A phenylalanine in a loop of bacterial elongation factor G, together with a nearby leucine and methionine, offers a greasy patch to an incoming helix. This protein is the target, and the binder is a 66-residue miniprotein.

Target sequence: MINVVVKGMGELHLEIIVDRMRREFKVEANIGAPQVAYRETITKSAEIDYTHKKQSGGAGQFARIKLVFEPLETGQGFQFESKIVGGAVPKEYIPGVEKGLTAAKESGVVAGFPMIDFKATLIDGAYHDVDSSVMAFEIAAKTAYKEGIAKAAPRLLEPVMKVEVVTPEEYMGDIIGDINSRRGQISGMEPRGNAQVINASVPLSAMFGYVNTLRSMSQGRAQYTMIFSHYDQVPQAIADEIKSKAS

Starting binder: SKEELQQELVEILFYVADYAKNRGEPRVRVIVELPKESFANLKELKQIVKFIKKDYGVDIELVFEG

In silico complex, binder last:
Amino acid sequence: MINVVVKGMGELHLEIIVDRMRREFKVEANIGAPQVAYRETITKSAEIDYTHKKQSGGAGQFARIKLVFEPLETGQGFQFESKIVGGAVPKEYIPGVEKGLTAAKESGVVAGFPMIDFKATLIDGAYHDVDSSVMAFEIAAKTAYKEGIAKAAPRLLEPVMKVEVVTPEEYMGDIIGDINSRRGQISGMEPRGNAQVINASVPLSAMFGYVNTLRSMSQGRAQYTMIFSHYDQVPQAIADEIKSKAS
Amino acid sequence: SKEELQQELVEILFYVADYAKNRGEPRVRVIVELPKESFANLKELKQIVKFIKKDYGVDIELVFEG
Repeated sequence: MINVVVKGMGELHLEIIVDRMRREFKVEANIGAPQVAYRETITKSAEIDYTHKKQSGGAGQFARIKLVFEPLETGQGFQFESKIVGGAVPKEYIPGVEKGLTAAKESGVVAGFPMIDFKATLIDGAYHDVDSSVMAFEIAAKTAYKEGIAKAAPRLLEPVMKVEVVTPEEYMGDIIGDINSRRGQISGMEPRGNAQVINASVPLSAMFGYVNTLRSMSQGRAQYTMIFSHYDQVPQAIADEIKSKAS
Repeated sequence: SKEELQQELVEILFYVADYAKNRGEPRVRVIVELPKESFANLKELKQIVKFIKKDYGVDIELVFEG
């Protein structure tokens, strides 16, 4: 466990604190902003019928599963359901399918980031009295995930922050222009007393260093807050860059 | 100002999250040598810490020693 001490300093000390952390965590100093924790999701339903069959010496492994992958609404997370009928997959092996999917979802097929907001339904399968096991079904689920998710139009996601900027009216034009340059989207503007409130959605990756920019363009007279809002699809050009770096 | 100090601390928390994640450190204590009353919005700080735990896998314990 590492202790990070932040002394009661203003903006002048942020660079000192960051440099200290880089040395303590042994991070090479050529990276300025923190890396964003991307996610992945699927945008279409897909079905996969996969058979794991392996013969190794005198022992075999066998598991056949048919899975349906479906997108869920944002924030629903991962869901697993079994609709197996008539013992096509014995109940003792079904936990192996869920375990394999739960592990496999931690790495998506686009750039290896965790997959979120999708449902997997086990609808059919087959087993072998001797060659099937919980492990065989776990292995089958991991492979079926990779192949099935690839058919479900997977997409890269980035965190988007809800940002509220409070400013004197005279700085609104510059602030709005800057937010737009950060791939931000203005959702509303309203007066609050003698000030104006700008509400926006801005990708987290574009918010690092914003405190200094806002201070500079508003002569220190504006402030902002931000909280996590949702994950949204990454623009294709940025997604392509992230994918190339993940290889 | 309280708001600027808040926003600087939020940015520090994201640097901590990134560096700890790259090191495989699941838990970090951040000791702030200011009273918690120095910061504009403790609720925002708590929300950011929760987001970091969920998305970076880093459990930040934020401690004020002012």

All structures and changes in binding described here are computed predictions, and none is measured.

The phenylalanine is target F208. The binder's first helix lies across it, its second helix runs along target T225 to Y231, and a binder strand pairs with the target strand from I2 to V6. Each trial makes one or more replacements in the current lead, the best design so far, which at first is the starting binder.

## Trial 1: positions 7, 20 and 30

With Q to Y at position 7, A to V at position 20 and V to M at position 30, the binder is predicted to rank far below the current lead. Binder Q7, in the first helix, rests against target V211 and Y224 and hydrogen bonds to the Y224 backbone. Binder A20 in that helix and V30 in the strand only graze the target. All three side chains grow, so crowding is plausible, but the variant cannot be placed reliably and the cause stays open.

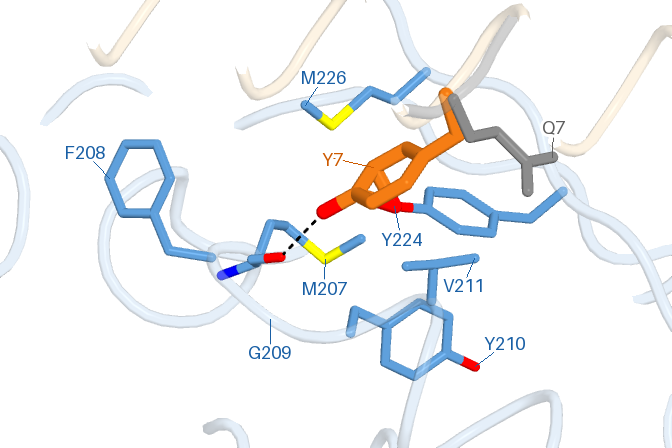
Q to Y at position 7, with the old side chain gray, the new one orange and target residues, including V211 and Y224, blue. In every panel, a dashed line is a polar contact in that particular model; the text goes by what most predictions agree on, which may be fewer bonds.

## Trial 2: positions 8, 18 and 54

Provided E to Q at position 8, D to S at position 18 and K to R at position 54 are present, the binder's hold is expected to tighten. In the first helix, Q8 gives up a salt bridge to target R215, settles against target E11 and L12, and hydrogen bonds to the L12 backbone. A neutral amide may suit that acidic neighbour better. Binder S18 keeps the aspartate's contacts with target P34 and Q35. In the second helix, R54 lies against target F228, whereas the lysine only brushed target R39. The credit cannot be divided, and all three replacements enter the current lead.

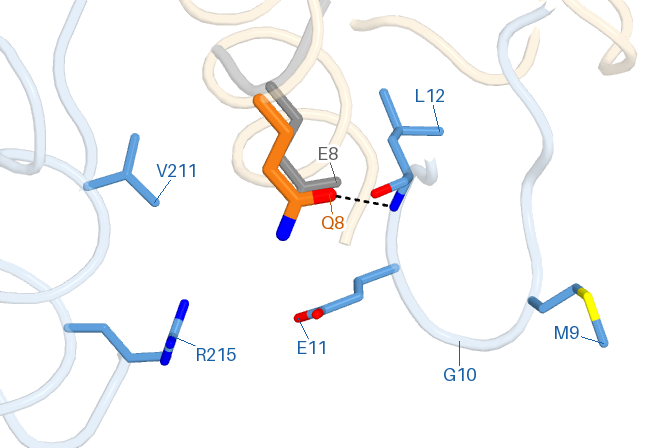
E to Q at position 8, with target E11, L12 and R215.

## Trial 3: position 14

Against the target, the variant with F to I at position 14 is predicted to perform far worse than the current lead. Binder F14 projects from the first helix among target P34, L204 and F208, and with isoleucine no dependable complex emerges. Being hydrophobic is apparently not enough: a shorter, branched side chain probably cannot fill the ring's space.

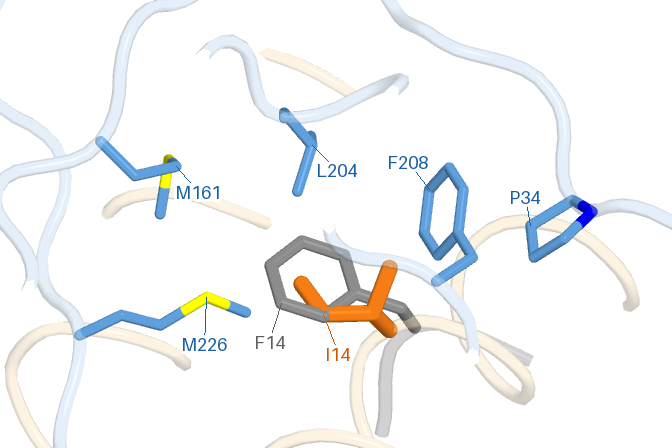
F to I at position 14, with target P34, L204 and F208.

## Trial 4: positions 7 and 18

Following Q to E at position 7 and S to E at position 18, the target is expected to be bound far less well than by the current lead. Binder Q7 and S18 hydrogen bond to the backbone of target Y224 and Q35, respectively. Glutamate brings charge and cannot normally donate a hydrogen bond, which might matter at either site, but the variant's placement is too uncertain to tell.

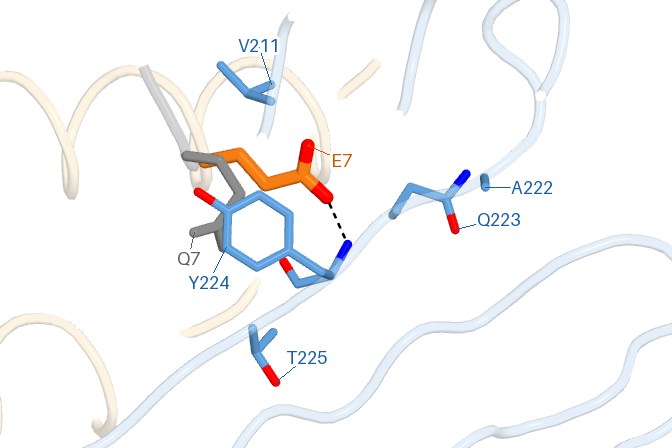
Q to E at position 7, with target V211, Q223 and Y224.

## Trial 5: position 22

With N to D at position 22, the binder likely ranks alongside the current lead in predicted binding. Both side chains hydrogen bond from the first helix to target Q35, whose amide can partner either one. The current lead keeps its asparagine.

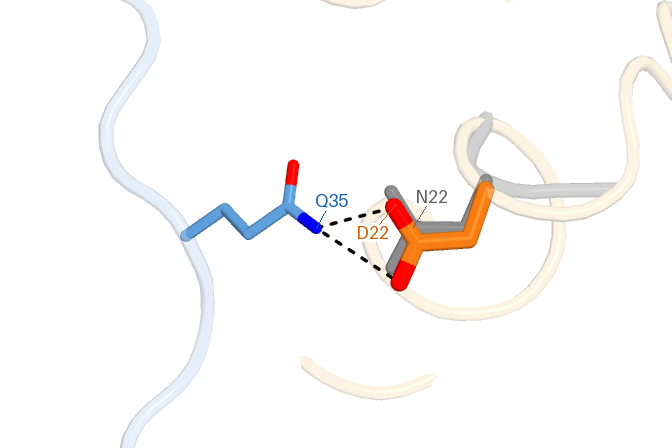
N to D at position 22, with target Q35.

## Trial 6: position 10

Once V to R at position 10 is present, the binder's modelled hold loosens. The valine, in the first helix, scarcely reaches target M226. Arginine lies against target Y224 and M226 and hydrogen bonds to Y224. The added contacts do not explain the loss, though confining a charge beside a hydrophobic patch may cost more than they return.

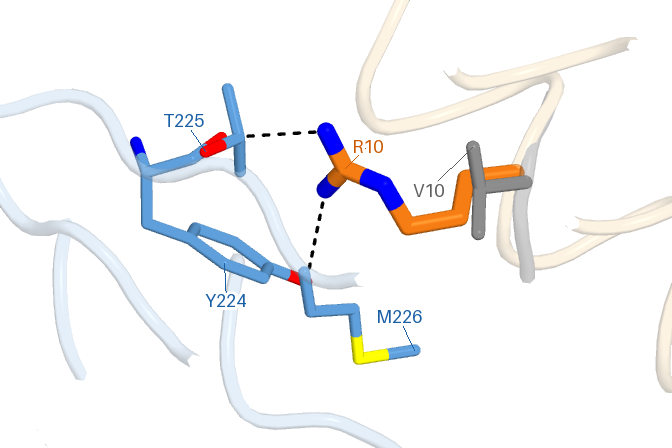
V to R at position 10, with target Y224, T225 and M226.

## Trial 7: positions 8 and 11

The variant with Q to I at position 8 and E to I at position 11 is predicted to perform far worse than the current lead. Binder Q8 hydrogen bonds to the backbone of target L12, and binder E11 to that of target G209. An isoleucine side chain can make neither bond, a plausible cause, although there is no trustworthy structure of the variant to confirm it.

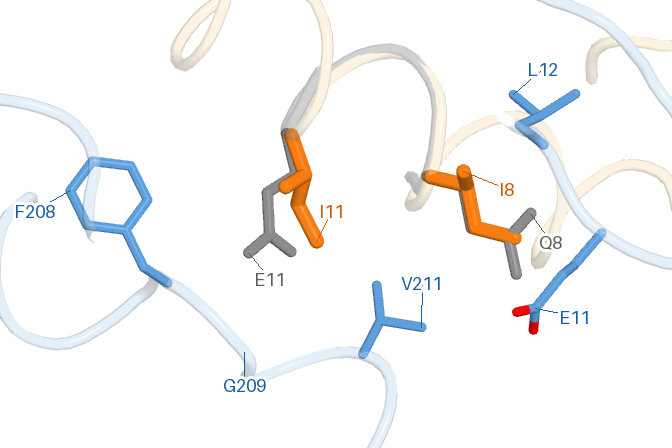
Q to I at position 8 and E to I at position 11, laid onto the earlier design's pose, with target E11, L12 and G209.

## Trial 8: positions 51 and 56

Following F to I at position 51 and Y to A at position 56, computed binding is far weaker than for the current lead. In the second helix, F51 meets target P159 and F228, while Y56 touches target Q35 and A37 and bonds to the Q35 backbone. The variant finds no convincing placement, perhaps because losing both rings removes too much contact surface.

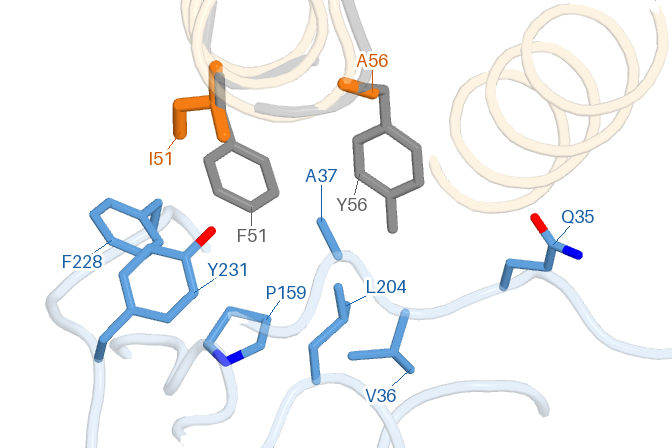
F to I at position 51 and Y to A at position 56, laid onto the earlier design's pose, with target Q35, A37, P159 and F228.

## Trial 9: positions 54 and 55

With R to E at position 54 and D to N at position 55, the binder is predicted to rank below the current lead. Binder E54 loses the contact with target F228. Binder N55 keeps hydrogen bonds to target R39 and Y231, but loses the aspartate's close packing and its salt bridge to R39. Either loss could be responsible.

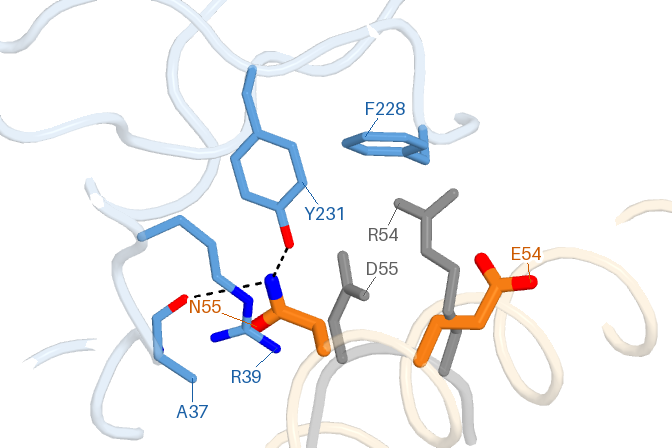
R to E at position 54 and D to N at position 55, with target R39, F228 and Y231.

## Trial 10: positions 4 and 47

Provided E to L at position 4 and Q to E at position 47 are present, the binder's hold is predicted to tighten. Early in the first helix, L4 trades a salt bridge with target R215 for packing against it, plausibly using the arginine's hydrocarbon stem. In the second helix, E47 touches target I227 as glutamine did. Neither replacement is tested alone, and both join the current lead.

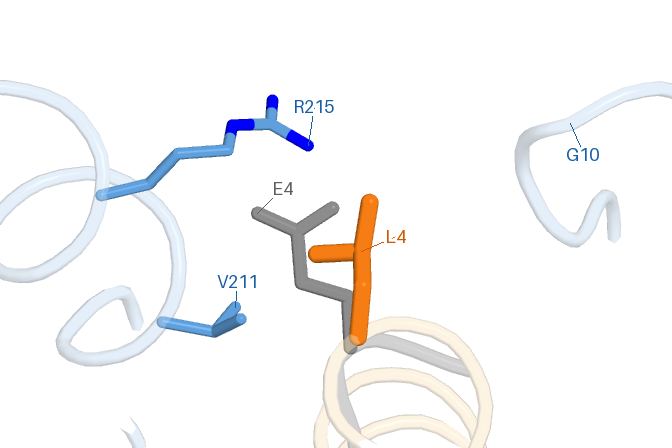
E to L at position 4, with target G10, V211 and R215.

## Trial 11: positions 9 and 51

Against the target, the variant with L to R at position 9 and F to T at position 51 is expected to perform far worse than the current lead. Binder L9 only skims target L12, whereas arginine brings a charged side chain against hydrophobic target V6 and L12. Binder T51 still reaches target F228 but loses P159 and L204, and neighbouring binder D55 and Y56 lose some packing. Both misplaced charge and the missing ring may contribute.

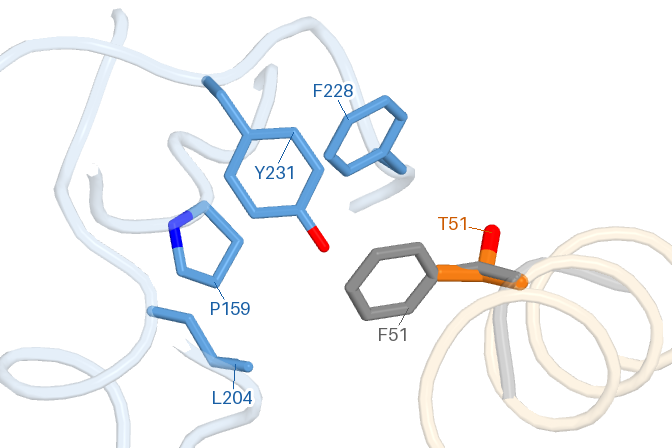
F to T at position 51, with target P159, L204 and F228.

## Trial 12: positions 15 and 55

Following Y to E at position 15 and D to E at position 55, the target is predicted to be bound less well than by the current lead. Binder Y15, in the first helix, covers target I31, A33 and P34; glutamate loses A33 and puts charge on a nonpolar stretch. Binder E55 retains the salt bridge to target R39 but packs less closely there. Keeping that charge pair is evidently not enough to protect this variant.

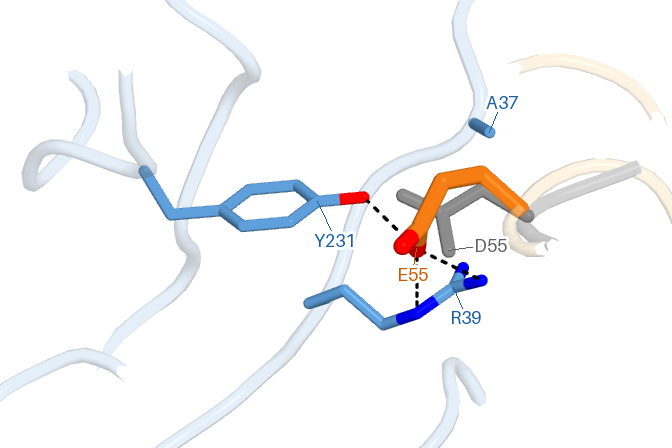
D to E at position 55, with target A37, R39 and Y231.

## Trial 13: positions 14 and 41

With F to R at position 14 and N to M at position 41, the binder falls far below the current lead in predicted binding. Binder F14 nestles among target P34, L204, F208 and M226, while N41, in a binder loop, hardly meets target T225. No reliable arrangement is found for the variant. Trial 3 makes the lost ring the likelier cause, though methionine is not cleared.

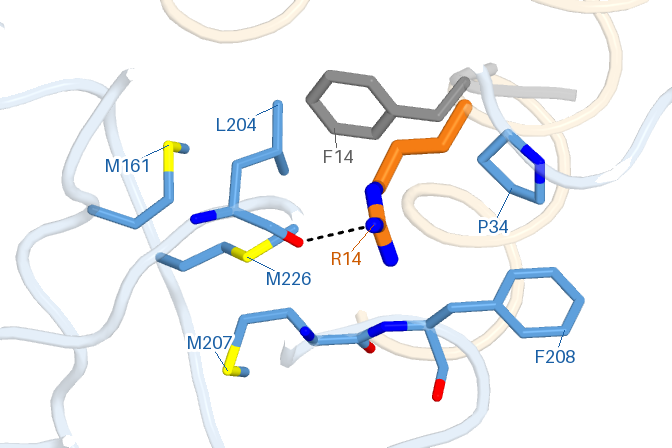
F to R at position 14, with target P34, L204, F208 and M226.

## Trial 14: position 6

When Q to S at position 6 is present, the binder's computed hold tightens. Neither side chain makes a lasting target contact from this first-helix position. Neighbouring binder Q7 gains contact with target Q223, which could reflect a small local adjustment, but the contacts offer no direct explanation. Serine is carried into the current lead.

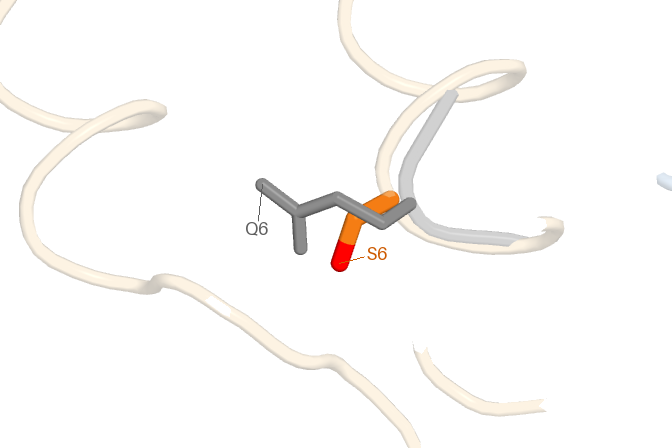
Q to S at position 6, with no target residue near enough to draw.

## Trial 15: aspartate at position 25

The variant with E to D at position 25 is predicted to perform on par with the current lead. This binder loop residue stays against target I2 but loses its hydrogen bond to the backbone of target M1, suggesting that the bond adds little. Glutamate stays.

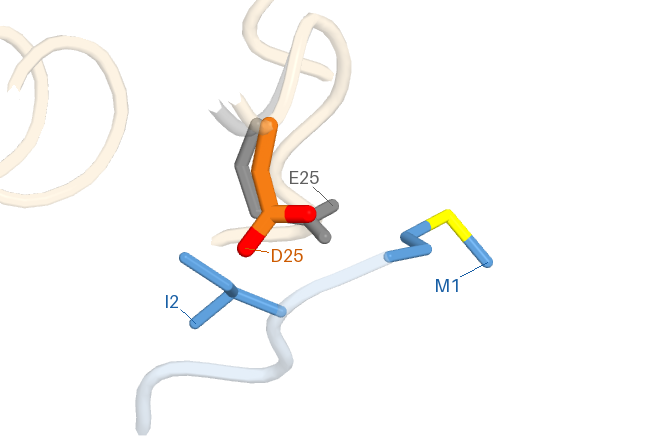
E to D at position 25, with target M1 and I2.

## Trial 16: lysine at position 25

Following E to K at position 25, the target is expected to be bound about as well as by the current lead. Lysine also keeps contact with target I2 and drops the bond to M1. The position seems indifferent even to reversed charge, and the current lead is unchanged.

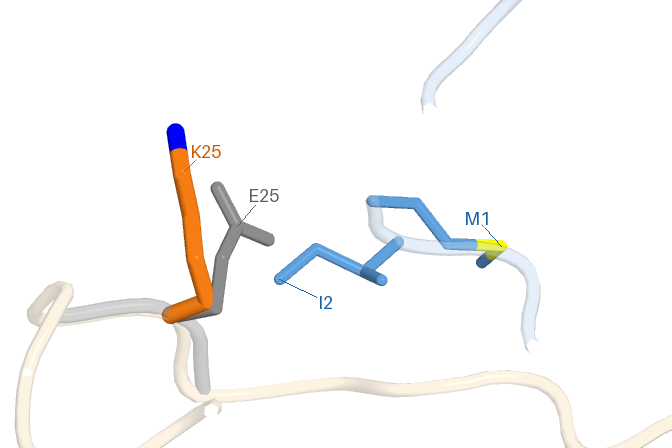
E to K at position 25, with target M1 and I2.

## Trial 17: positions 7 and 8

With Q to T at position 7 and Q to K at position 8, the binder is predicted to rank below the current lead. Binder T7 keeps target V211 and Y224 and gains a bond to the Y224 backbone, but loses Q223. Binder K8 still touches target L12, yet loses the backbone bond there and the contact with target E11. No salt bridge to that glutamate appears: nearby opposite charges need not pair.

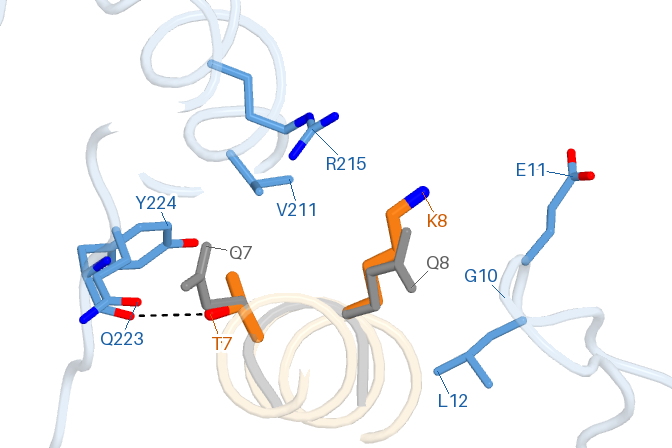
Q to T at position 7 and Q to K at position 8, with target E11, L12, V211, Q223 and Y224.

## Trial 18: positions 33 and 55

Provided E to M at position 33 and D to P at position 55 are present, the binder's hold is expected to loosen greatly. Just beyond the binder strand, M33 preserves the contacts with target V5 and K7 and the backbone pairing with V6. Binder P55 loses the salt bridge and hydrogen bonds at target R39 and Y231, and binder F51, R54 and Y56 each lose packing. Proline is the stronger suspect, since it may also distort the second helix.

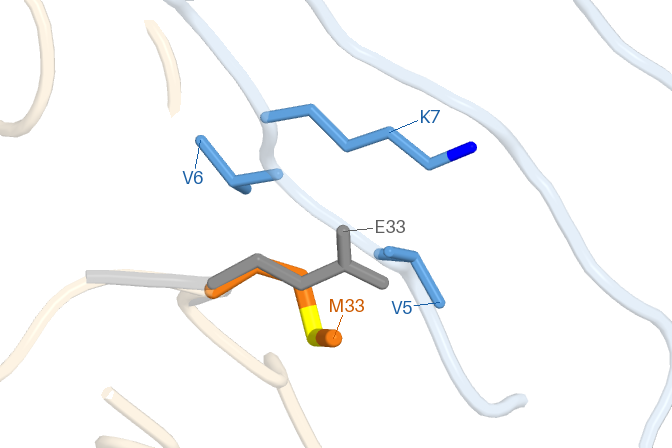
E to M at position 33, with target V5, V6 and K7.

## The resulting design

The overall best is the lead from trial 14, predicted to bind far better than the start. It carries E to L at position 4, Q to S at position 6, E to Q at position 8, D to S at position 18, Q to E at position 47 and K to R at position 54.

Final binder: SKELLSQQLVEILFYVASYAKNRGEPRVRVIVELPKESFANLKELKEIVKFIKRDYGVDIELVFEG

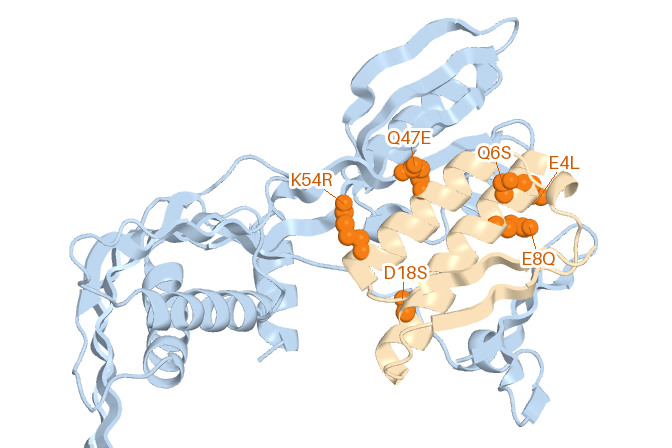
The whole final complex, with the target pale blue, the binder pale orange and side chains that differ from the start as orange spheres.

## What this target wants

The predictions most clearly favor phenylalanine at binder position 14, facing target P34, L204, F208 and M226. Combined replacements also point to aromatic rings at binder positions 15, 51 and 56, and to aspartate at 55 opposite target R39 and Y231.

Around these, they favor polar side chains that reach the target backbone: binder Q8 to target L12, binder E11 to target G209 and binder S18 to target Q35. Glutamine is preferred at binder position 7, although its alternatives are never tested alone. Binder L4, E47 and R54 belong to favorable combinations, and S6 helps without touching the target. Binder R29, I31 and E33 supply backbone pairing with the target strand, while positions 22 and 25 tolerate the charge changes tried.

The predictions argue against shrinking the interface rings, putting charge against hydrophobic patches and placing proline in the second helix. They also caution against judging a replacement by its new bonds alone, since a variant can gain hydrogen bonds and rank lower, or surrender a salt bridge and rank higher.